User: The target is a DUF6988 family protein from Achromobacter, and the binder is a nanobody. Residues are numbered sequentially along each chain.
Target sequence: MKTAEQWIVRSAEILHGIVAAKSPRTALPGAMFMLAVQYQHGISLLCRNGLYAGAFALLRPLTEAMFRGAWLRYAASDQELRGIADGKKFPDRGRIDRDLLKAKPRYAMLREYLDRIYDDVLHDFSHGGHQQMWSRIQDGIIGEAHQVGNVKNLIHASCTLGYICSVEIATSCSSPAHAQRLQDLFRSLFPKPEDLDRLAEKTVENP
Starting nanobody: EVQLVESGGGLVQAGGSLRLSCVASGIGFFLMLMAWYRQPPGNERDWVATISRGYTAYADSVKGRFTVSRDNAKNTLYLQMNSLEPEDTATYYCWDIIYEIWGQGTLVTVSS

Predicted starting complex, target first:
């Protein structure tokens, strides 16, 4: 949680220094990626205040904004970009995913990973895992149950997606120096793989 | 900076096995979301396998024969390749999905 706060503050300073793009081809993806960054900030803020169900619910709009930004940057035609700017609806997820598989396969890999997270964790929260939430509220342990590895995984996943979106903003604005600063910052703030495994092992605090 | 270095490639008979390694070097590196790709001679890179925490996925052509794994203490990603076929001949690359970094590749040649 402390690391996520440092990421938010310091990455925002780096992004503030980036000169805004002047064309729809660069400005529209940047807007969607910035929206995703705002959702990442929201997840961290909600987790800091113990509002874990709300934080989990923001992951879906975060990923939607990120994939729309990627589609605008890597796949959308100039006509499609103009249509979006003029208020036309985005294509459905299936079309976005097919287009990105061809144009930027990285996002196909990210989609498979995020779908698993949704199926295993977020489904219980966003579709009214009402019985689990109700029983935890009755027992007065909802905060402890959500402090287990799921909250740490949510924070880490959201910061990773925020990093990806921040670098997309920097590179779409032709700011490779800012992109490098974002990468250096992210690597410096997040623990080594060994430390993450150790943190995951501490998923339950003994009474 | 961060570099990915593959090793373990070579010449092997059909039906044989090889284990590829991908070592991350540089400063501390996340092996959270990694992939193996391969590039057959004269062809484009094809996805082989993906690994993250608690998740693995494989291309249909390698399911049941290839296994991806990792050793966080050694900063190393592995690809165990069994029951190799001539069609598996390719240069194999590891790829960090988060940082978008490719290794230099290691050549695997499967003879009939």
């Amino acid at each position: 949680m402390k690391t996520a706060e440092q990421w938010i503050v310091r990455s925002a300073e780096i992004l503030h220094g980036i000169v805004a793009a002047k064309s729809p081809r660069t400005a529209l993806p940047g807007a969607m990626f910035m929206l995703a960054v705002q959702y990442q900030h929201g997840i961290s803020l909600l987790c800091r205040n113990g509002l874990y169900a709300g934080a989990f619910a923001l992951l879906r709009p975060l990923t939607e904004a990120m994939f729309r930004g990627a589609w605008l940057r890597y796949a959308a035609s100039d006509q499609e970009l103009r249509g979006i700017a003029d208020g036309k609806k985005f294509p459905d997820r299936g079309r976005i995913d097919r287009d990105l598989l061809k144009a930027k396969p990285r996002y196909a890999m990210l989609r498979e990973y995020l779908d698993r997270i949704y199926d295993d964790v977020l489904h219980d929260f966003s579709h009214g895992g009402h019985q689990q939430m109700w029983s935890r509220i009755q027992d007065g342990i909802i905060g402890e149950a959500h402090q287990v590895g799921n909250v740490k995984n949510l924070i880490h996943a959201s910061c990773t997606l925020g990093y990806i979106c921040s670098v997309e903003i920097a590179t779409s604005c032709s700011s490779p120096a800012h992109a490098q600063r974002l990468q250096d910052l992210f690597r410096s703030l997040f623990p080594k793989p060994e430390d993450l495994d150790r943190l995951a092992e501490k998923t339950v605090e003994n009474p | 900076e961060v570099q990915l270095v593959e090793s373990g490639g070579g010449l092997v008979q059909a039906g044989g096995s090889l284990r590829l390694s991908c070592v991350a070097s540089g400063i501390g590196f996340f092996l959270m979301l990694m992939a193996w790709y391969r590039q057959p001679p004269g062809n484009e890179r094809d996805w082989v396998a993906t690994i993250s925490r608690g998740y693995t996925a494989y291309a249909d052509s390698v399911k049941g024969r290839f296994t991806v794994s990792r050793d966080n203490a050694k900063n190393t990603l592995y690809l165990q390749m069994n029951s190799l076929e001539p069609e598996d001949t390719a240069t194999y690359y590891c790829w960090d999905i988060i940082y978008e970094i490719w290794g230099q590749g290691t050549l695997v040649t499967v003879s009939s």
Every structure and every verdict here comes from computation; nothing has been tested at the bench, so whether any design really binds is unknown. The first substitution is G28I, in CDR1. Would it be a predicted gain or loss for binding to the target?

Expert: A loss, and a large one by prediction. In the parent, the binder's G28 makes only marginal contact with the target's K192. With I28 the model no longer settles on a confident placement, so there are no new contacts to read. One inference is that a bulky side chain is hard to fit where glycine had none. The parent stays as it was.

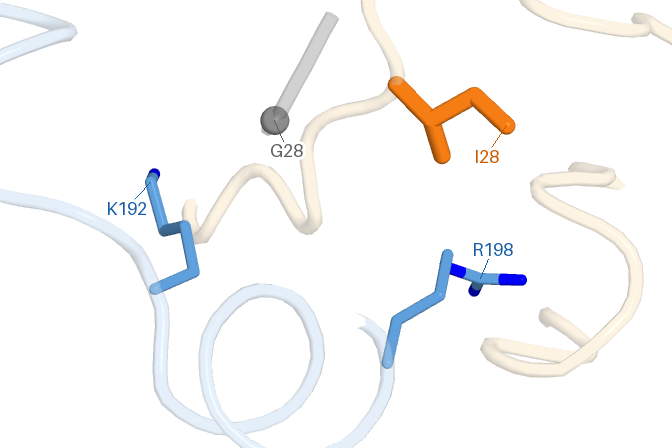
G28I in close-up, with the old side chain gray, the new one orange, and the target's K192 and R198 blue. Here and below, any dashes link polar atoms that lie close in one sampled model; the description keeps to bonds found in a majority of the models.

User: Next is G28N+Y55R, which puts a polar residue at 28 in CDR1 and swaps a CDR2 tyrosine for arginine. Is the pair tolerated without loss of predicted affinity?

Expert: No, predicted affinity is lost, though less drastically than with G28I. In the parent, Y55 packs against the target's E112 and R116, while G28 only grazes K192. The new design has no confidently modelled interface. R55 could in principle attract E112, but it would also sit near R116, which carries the same charge; that may be part of the problem. The two substitutions came together, so neither can be blamed alone. The parent is kept.

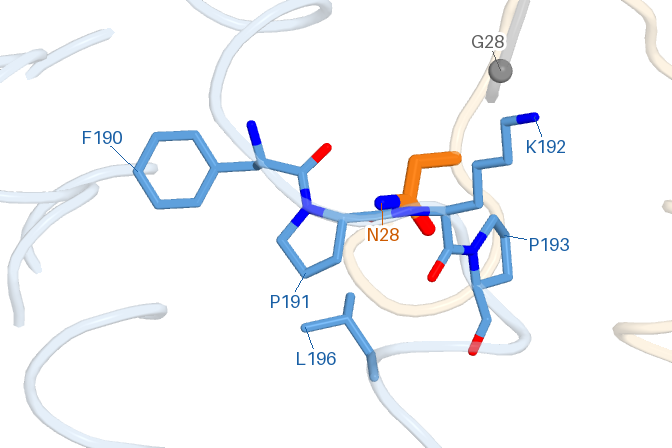
G28N from the G28N+Y55R design, laid onto the parent's pose, near the target's F190, P191, K192, P193 and L196.

User: Now A57L+Y99F. A57 is in CDR2 and Y99 is in CDR3. Is this binder improved by the pair, as far as the model can tell?

Expert: It appears not; predicted binding worsens greatly. Y99 packs against the target's Y163, Q183, F186 and R187 in the parent, whereas A57 has no steady target contact. The double substitution leaves no pose the model trusts. Y99F keeps the aromatic ring and removes only a hydroxyl, while A57L adds considerable greasy bulk, but this design alone can't say which matters. The parent is unchanged.

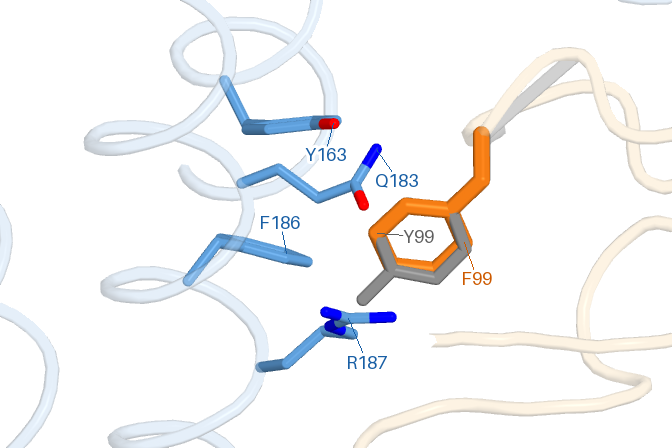
Y99F from the A57L+Y99F design, laid onto the parent's pose, near the target's Y163, Q183, F186 and R187.

User: Then take Y99F by itself. With respect to the target, is that variant predicted to be an improvement on the parent?

Expert: Yes, an improvement. F99 keeps every neighbor Y99 had: Y163, Q183, F186 and R187. Elsewhere, the backbone of the binder's I27 gains a hydrogen bond to R187, and F30 now packs against K192. A plausible reading is that this largely greasy, aromatic pocket has little use for the tyrosine's hydroxyl. It also casts light on the previous design: since Y99F does well alone, the trouble there probably came from A57L, or from the two together. Y99F is carried forward into the new parent.

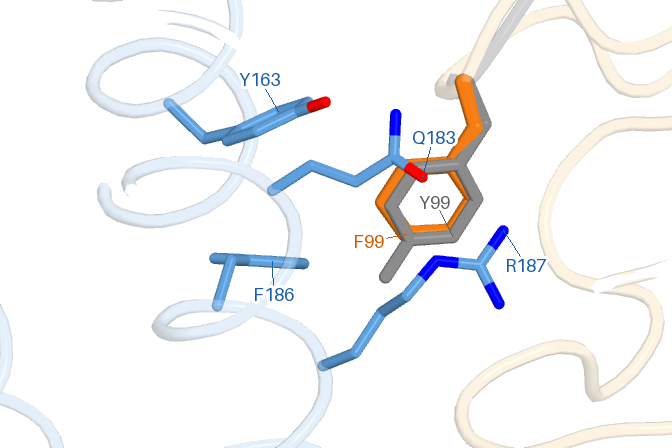
Y99F in close-up, with the target's Y163, Q183, F186 and R187.

User: On that new parent, the substitution is F29Y, in CDR1. Would it be a gain or a loss for predicted binding?

Expert: Neither one; the prediction is about the same. F29 only brushes the target's R187, and Y29 does likewise. The binder's A35 loses its packing against M109, but that has no visible effect on the verdict. Position 29 sits at the margin of the interface, which would explain why an added hydroxyl matters so little. The parent stays, with F29.

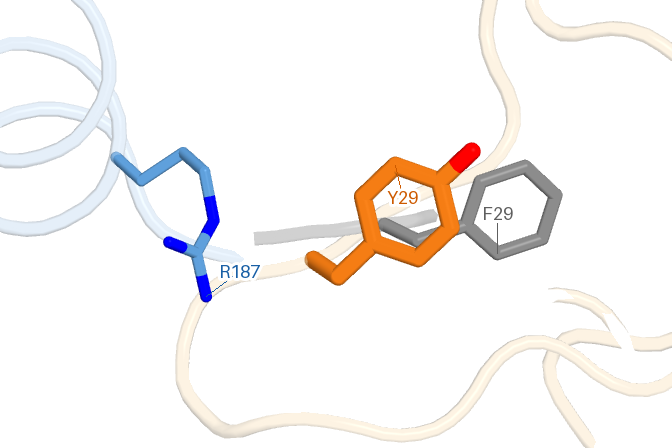
F29Y in close-up, beside the target's R187.

User: F29L+I98V trims one side chain in CDR1 and another in CDR3. Is it tolerated without loss of predicted affinity?

Expert: No, affinity is predicted to drop. Yet the contacts hardly change. L29 still only skims R187, now with P191 as well. V98 keeps what I98 had: a hydrogen bond from its backbone to R106, and packing against T160 and Y163. Valine is smaller than isoleucine and may fill the space less well, but the listed contacts don't show it, and the two substitutions can't be separated. The parent is kept.

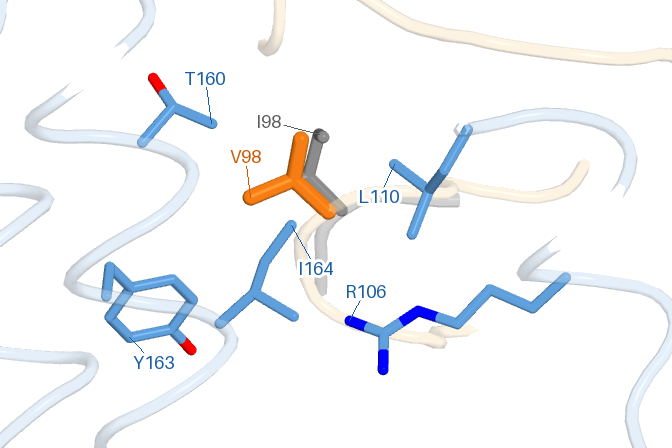
I98V from the F29L+I98V design, near the target's R106, L110, T160, Y163 and I164.

User: Y55G+I98L strips the side chain from 55 in CDR2 and reshapes the one at 98 in CDR3. Does the model see this binder as improved?

Expert: It appears not; predicted binding falls sharply. In the parent, Y55 both packs against and hydrogen-bonds to the target's E112, and I98 packs against T160 and Y163. The variant has no reliable pose. Glycine can't replace any of the tyrosine's side-chain contacts, which likely hurts, but I98L changed at the same time and its share is unknown. The parent remains.

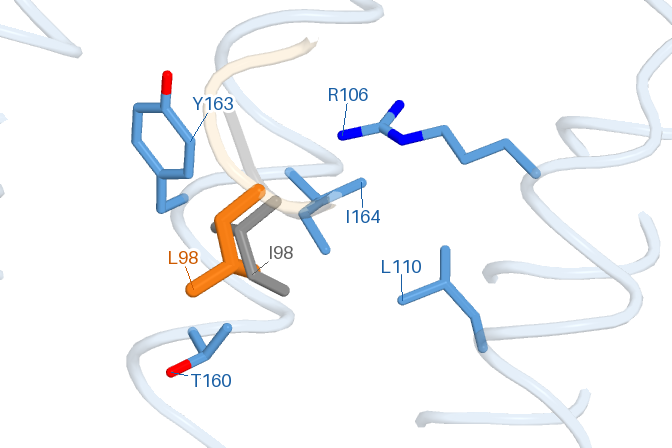
I98L from the Y55G+I98L design, laid onto the parent's pose, near the target's R106, L110, T160, Y163 and I164.

User: F30G removes a CDR1 side chain altogether. Is that variant predicted to be an improvement on the parent?

Expert: No, a large step backward. F30 packs against the target's P191, K192 and P193, a loop with two prolines. Glycine has no side chain to cover them, and the model loses confidence in the whole placement. The likely reason is simply the missing greasy surface. F30 stays in the parent.

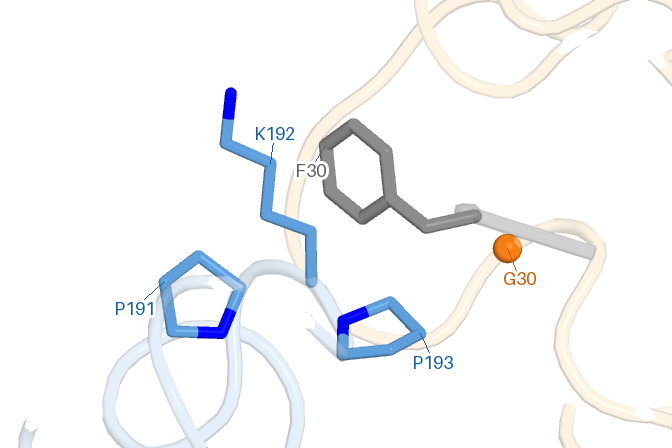
F30G, laid onto the parent's pose, near the target's P191, K192 and P193.

User: Back to CDR3 with F99V, which keeps the position greasy but gives up the ring. Predicted gain or loss?

Expert: A loss, again a large one. F99 sits against Y163, Q183, F186 and R187, and with V99 no confident interface is modelled. Tyrosine and phenylalanine both work here while valine doesn't, so the pocket seems to need a large aromatic ring, not just any greasy side chain. The parent keeps F99.

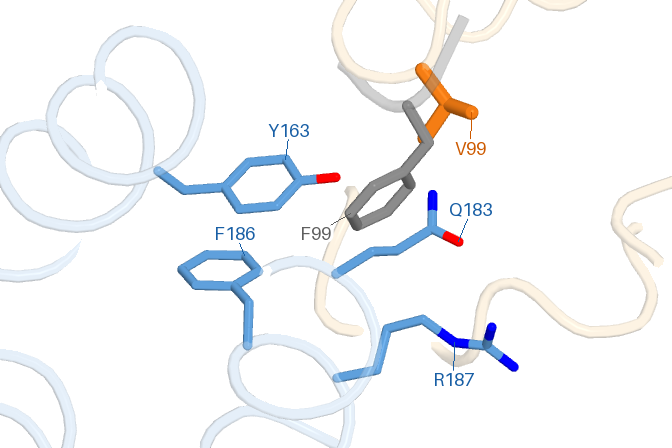
F99V in close-up, with the target's Y163, Q183, F186 and R187.

User: F30Y+F99T+E100T changes one CDR1 residue and two neighbors in CDR3. Is it tolerated without loss of predicted affinity?

Expert: No, most of the predicted affinity is lost. The parent has F30 on the proline loop, F99 in its aromatic pocket, and E100 in salt bridges with the target's K104 and R106. None of this survives in a pose the model trusts. Threonine at 100 has no charge to pair with those two basic residues, and threonine at 99 has no ring. Both may contribute, but three substitutions at once leave the blame unassigned, and F30Y could be harmless. The parent is unchanged.

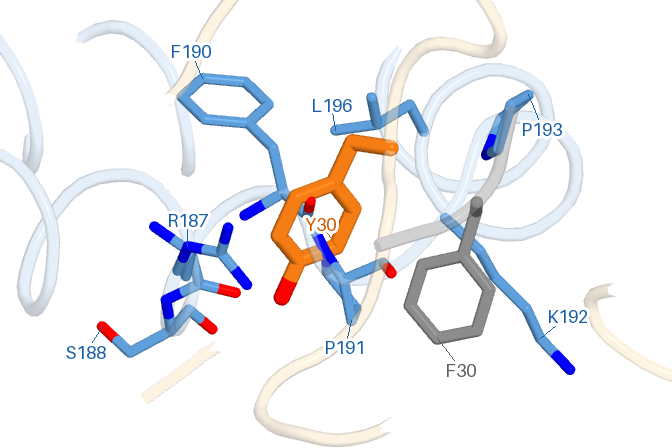
F30Y from the F30Y+F99T+E100T design, laid onto the parent's pose, near the target's R187, S188, F190, P191, K192, P193 and L196.

User: G54T adds a small side chain in CDR2. Is this binder improved by it, on the model's account?

Expert: It appears not; predicted binding is far worse. G54 only just reaches the target's R116, so little direct contact was at stake, yet no confident pose remains with T54. Perhaps the CDR2 loop relies on glycine's small size or flexibility here, but the contacts don't settle it. The parent stays.

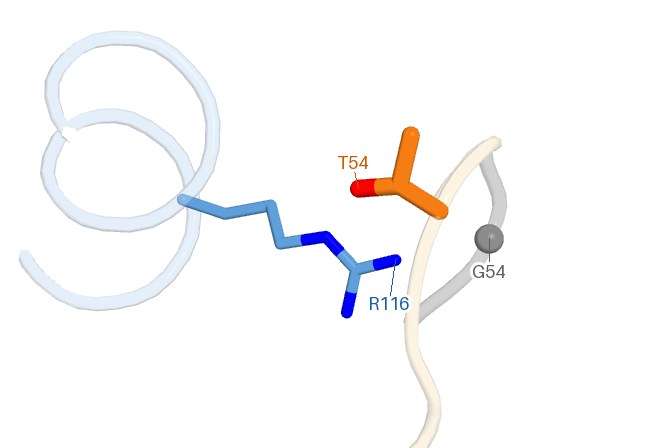
G54T, laid onto the parent's pose, near the target's R116.

User: I97V, in CDR3, shortens a greasy side chain slightly. Is the variant predicted to be an improvement on the parent?

Expert: Yes, an improvement. V97 keeps everything I97 did: its backbone hydrogen-bonds to R106, and its side chain packs against M109 and L110. The binder's L33 now also packs against M109. The smaller valine may let neighboring residues settle more closely, which is an inference. I97V joins Y99F in the new parent.

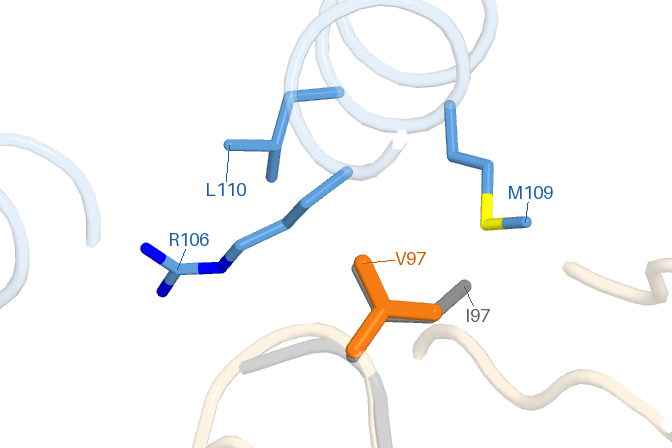
I97V in close-up, with the target's R106, M109 and L110.

User: With V97 in place, F30G comes up again. Would it now be a predicted gain or a loss?

Expert: A loss, as large as before. F30 still packs against P191, K192 and P193 in this parent, and removing it again leaves the model without a dependable pose. The improvement at 97 doesn't make up for a missing side chain at 30. The parent is kept.

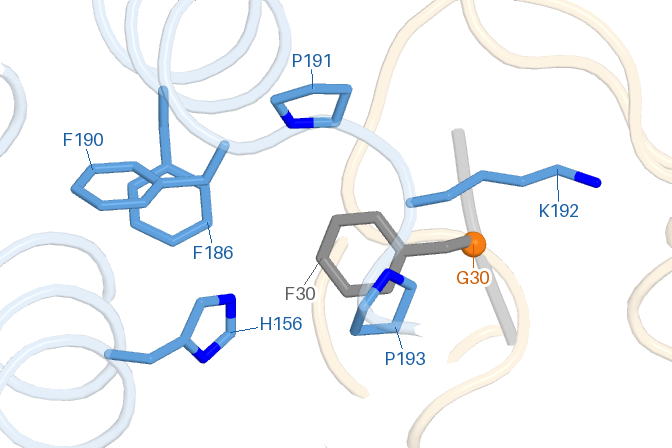
F30G on the V97 parent, laid onto the parent's pose, near the target's H156, F186, F190, P191, K192 and P193.

User: V97L keeps position 97 greasy but changes its shape. Is it tolerated without loss of predicted affinity?

Expert: No, affinity is predicted to fall steeply. L97 keeps its backbone hydrogen bond to R106 and still packs against M109, but it trades L110 for R106. The binder's L33 also loses its packing against M109 and L110. Isoleucine is as large as leucine and was workable here, so size alone isn't the answer. Valine and isoleucine both branch next to the backbone and leucine doesn't, so shape is the likelier cause. V97 stays.

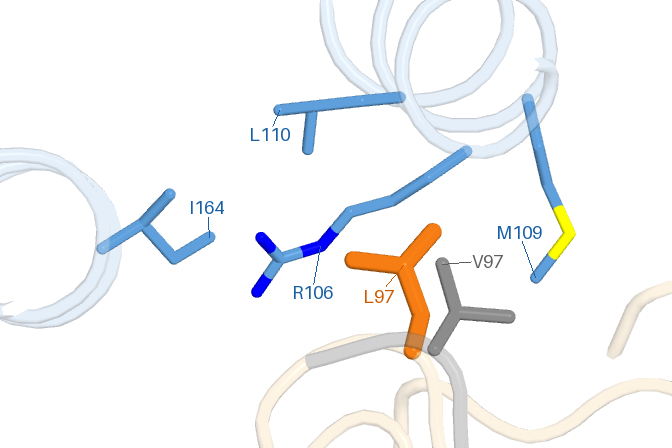
V97L in close-up, with the target's R106, M109, L110 and I164.

User: F29Y+M32D+A57S makes two changes in CDR1 and one in CDR2, all toward more polar side chains. Is this binder improved, by prediction?

Expert: It appears so. M32 packed against the target's Y113, H156 and P193; D32 gives up the last two but gains a hydrogen bond to Y113 while still packing on it. Y29 remains at the edge of R187, and S57 comes just within reach of N206. The new hydrogen bond is the clearest change, but the three substitutions came together, so the credit can't be assigned. F29Y alone made no real difference on an earlier parent. All three are carried forward.

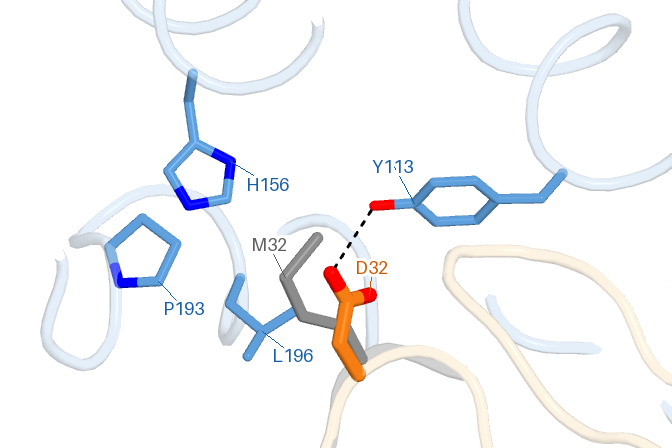
M32D from the F29Y+M32D+A57S design, near the target's Y113, H156, P193 and L196.

User: I51P puts a proline into CDR2. Is that variant predicted to be an improvement on the parent?

Expert: No, a large step backward. I51 packs against the target's T203, and P51 has no steady target contact. The whole pose shifts: D32 loses both its hydrogen bond and its packing on Y113, and L33 lets go of M109. Proline is rigid, so it may well distort the loop. The parent keeps I51.

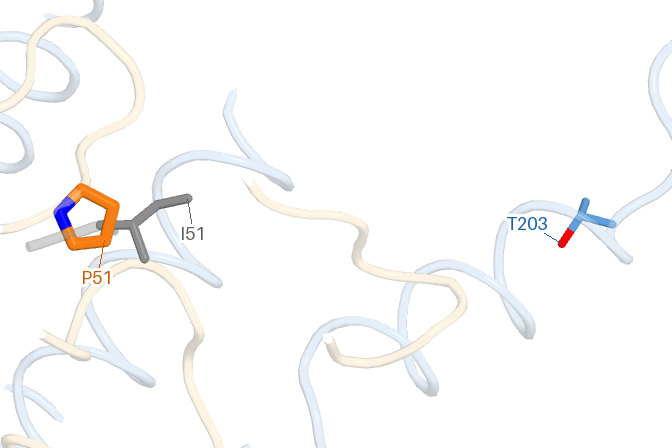
I51P in close-up, near the target's T203.

User: Y29L+S57R alters CDR1 again and places a positive charge in CDR2. Predicted gain or loss?

Expert: A gain. R57 forms a salt bridge with the target's E112 and packs against it, where S57 merely grazed N206. L29 still only skims R187. The pose shifts: the binder's R53 gains a salt bridge with D195, Q3 a hydrogen bond to R187, and D32 packing on L196, while V2 lets go of R187 and W95 of M109. Opposite charges meeting at E112 are a natural explanation, though Y29L came along and its share is unknown. Both substitutions are carried forward.

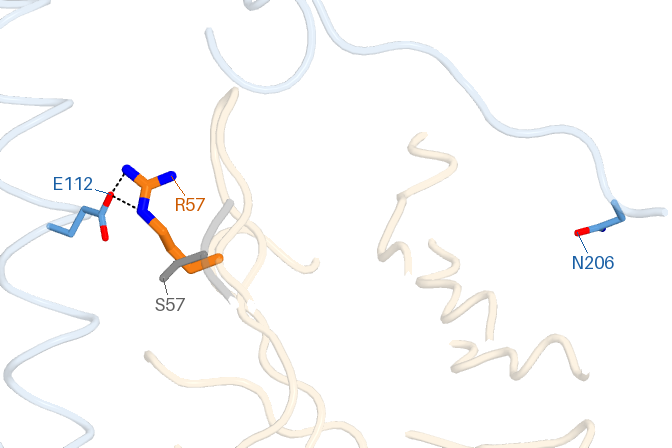
S57R from the Y29L+S57R design, near the target's E112 and N206.

User: Which design stands as the best, and how does it differ from the start?

Expert: It is this last one, predicted to be far better than the starting design, with a confidently modelled interface. It carries F29L, M32D, A57R, I97V and Y99F.
Final design: EVQLVESGGGLVQAGGSLRLSCVASGIGLFLDLMAWYRQPPGNERDWVATISRGYTRYADSVKGRFTVSRDNAKNTLYLQMNSLEPEDTATYYCWDVIFEIWGQGTLVTVSS

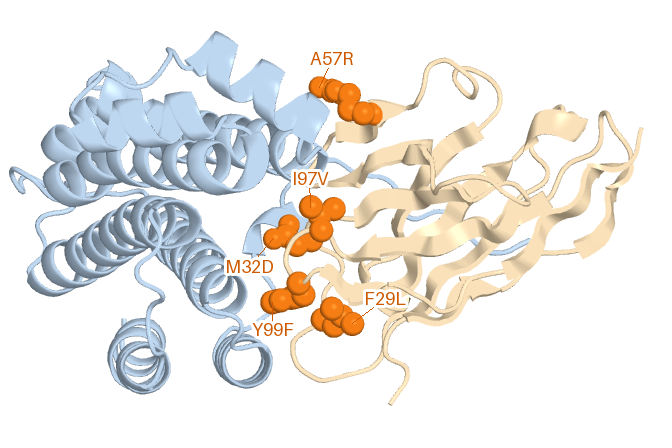
The whole final complex, target pale blue and binder pale orange, with the side chains that differ from the start as orange spheres.

User: So what does this target want from a binder?

Expert: The predictions favor a greasy, aromatic core ringed by well-placed charges.

In CDR3, position 99 wants a large aromatic ring against Y163 and F186: phenylalanine is best, tyrosine is workable, and valine fails. Position 97 wants valine against M109 and L110, with isoleucine second and leucine to be avoided. I98 is best left alone, since valine and leucine appeared there only in losing pairs. E100 faces the basic R106, so keeping its negative charge is sensible, though its loss was tested only alongside other changes.

In CDR1, F30 should keep covering the loop around P191 and K192; glycine failed there twice. Aspartate at 32 suits Y113, with the caution that it arrived in a group. Position 29 looks forgiving: tyrosine was neutral alone, and leucine appeared in both a losing and a winning pair.

In CDR2, arginine at 57 suits the acidic E112, while leucine there probably hurts. R53, never varied, pairs with D195. Y55 packs against E112 and R116 and is worth keeping, though it was replaced only in losing pairs. Avoid proline at 51, threonine at 54, and isoleucine at 28 in CDR1: residues with little direct contact can still matter greatly to the predicted pose.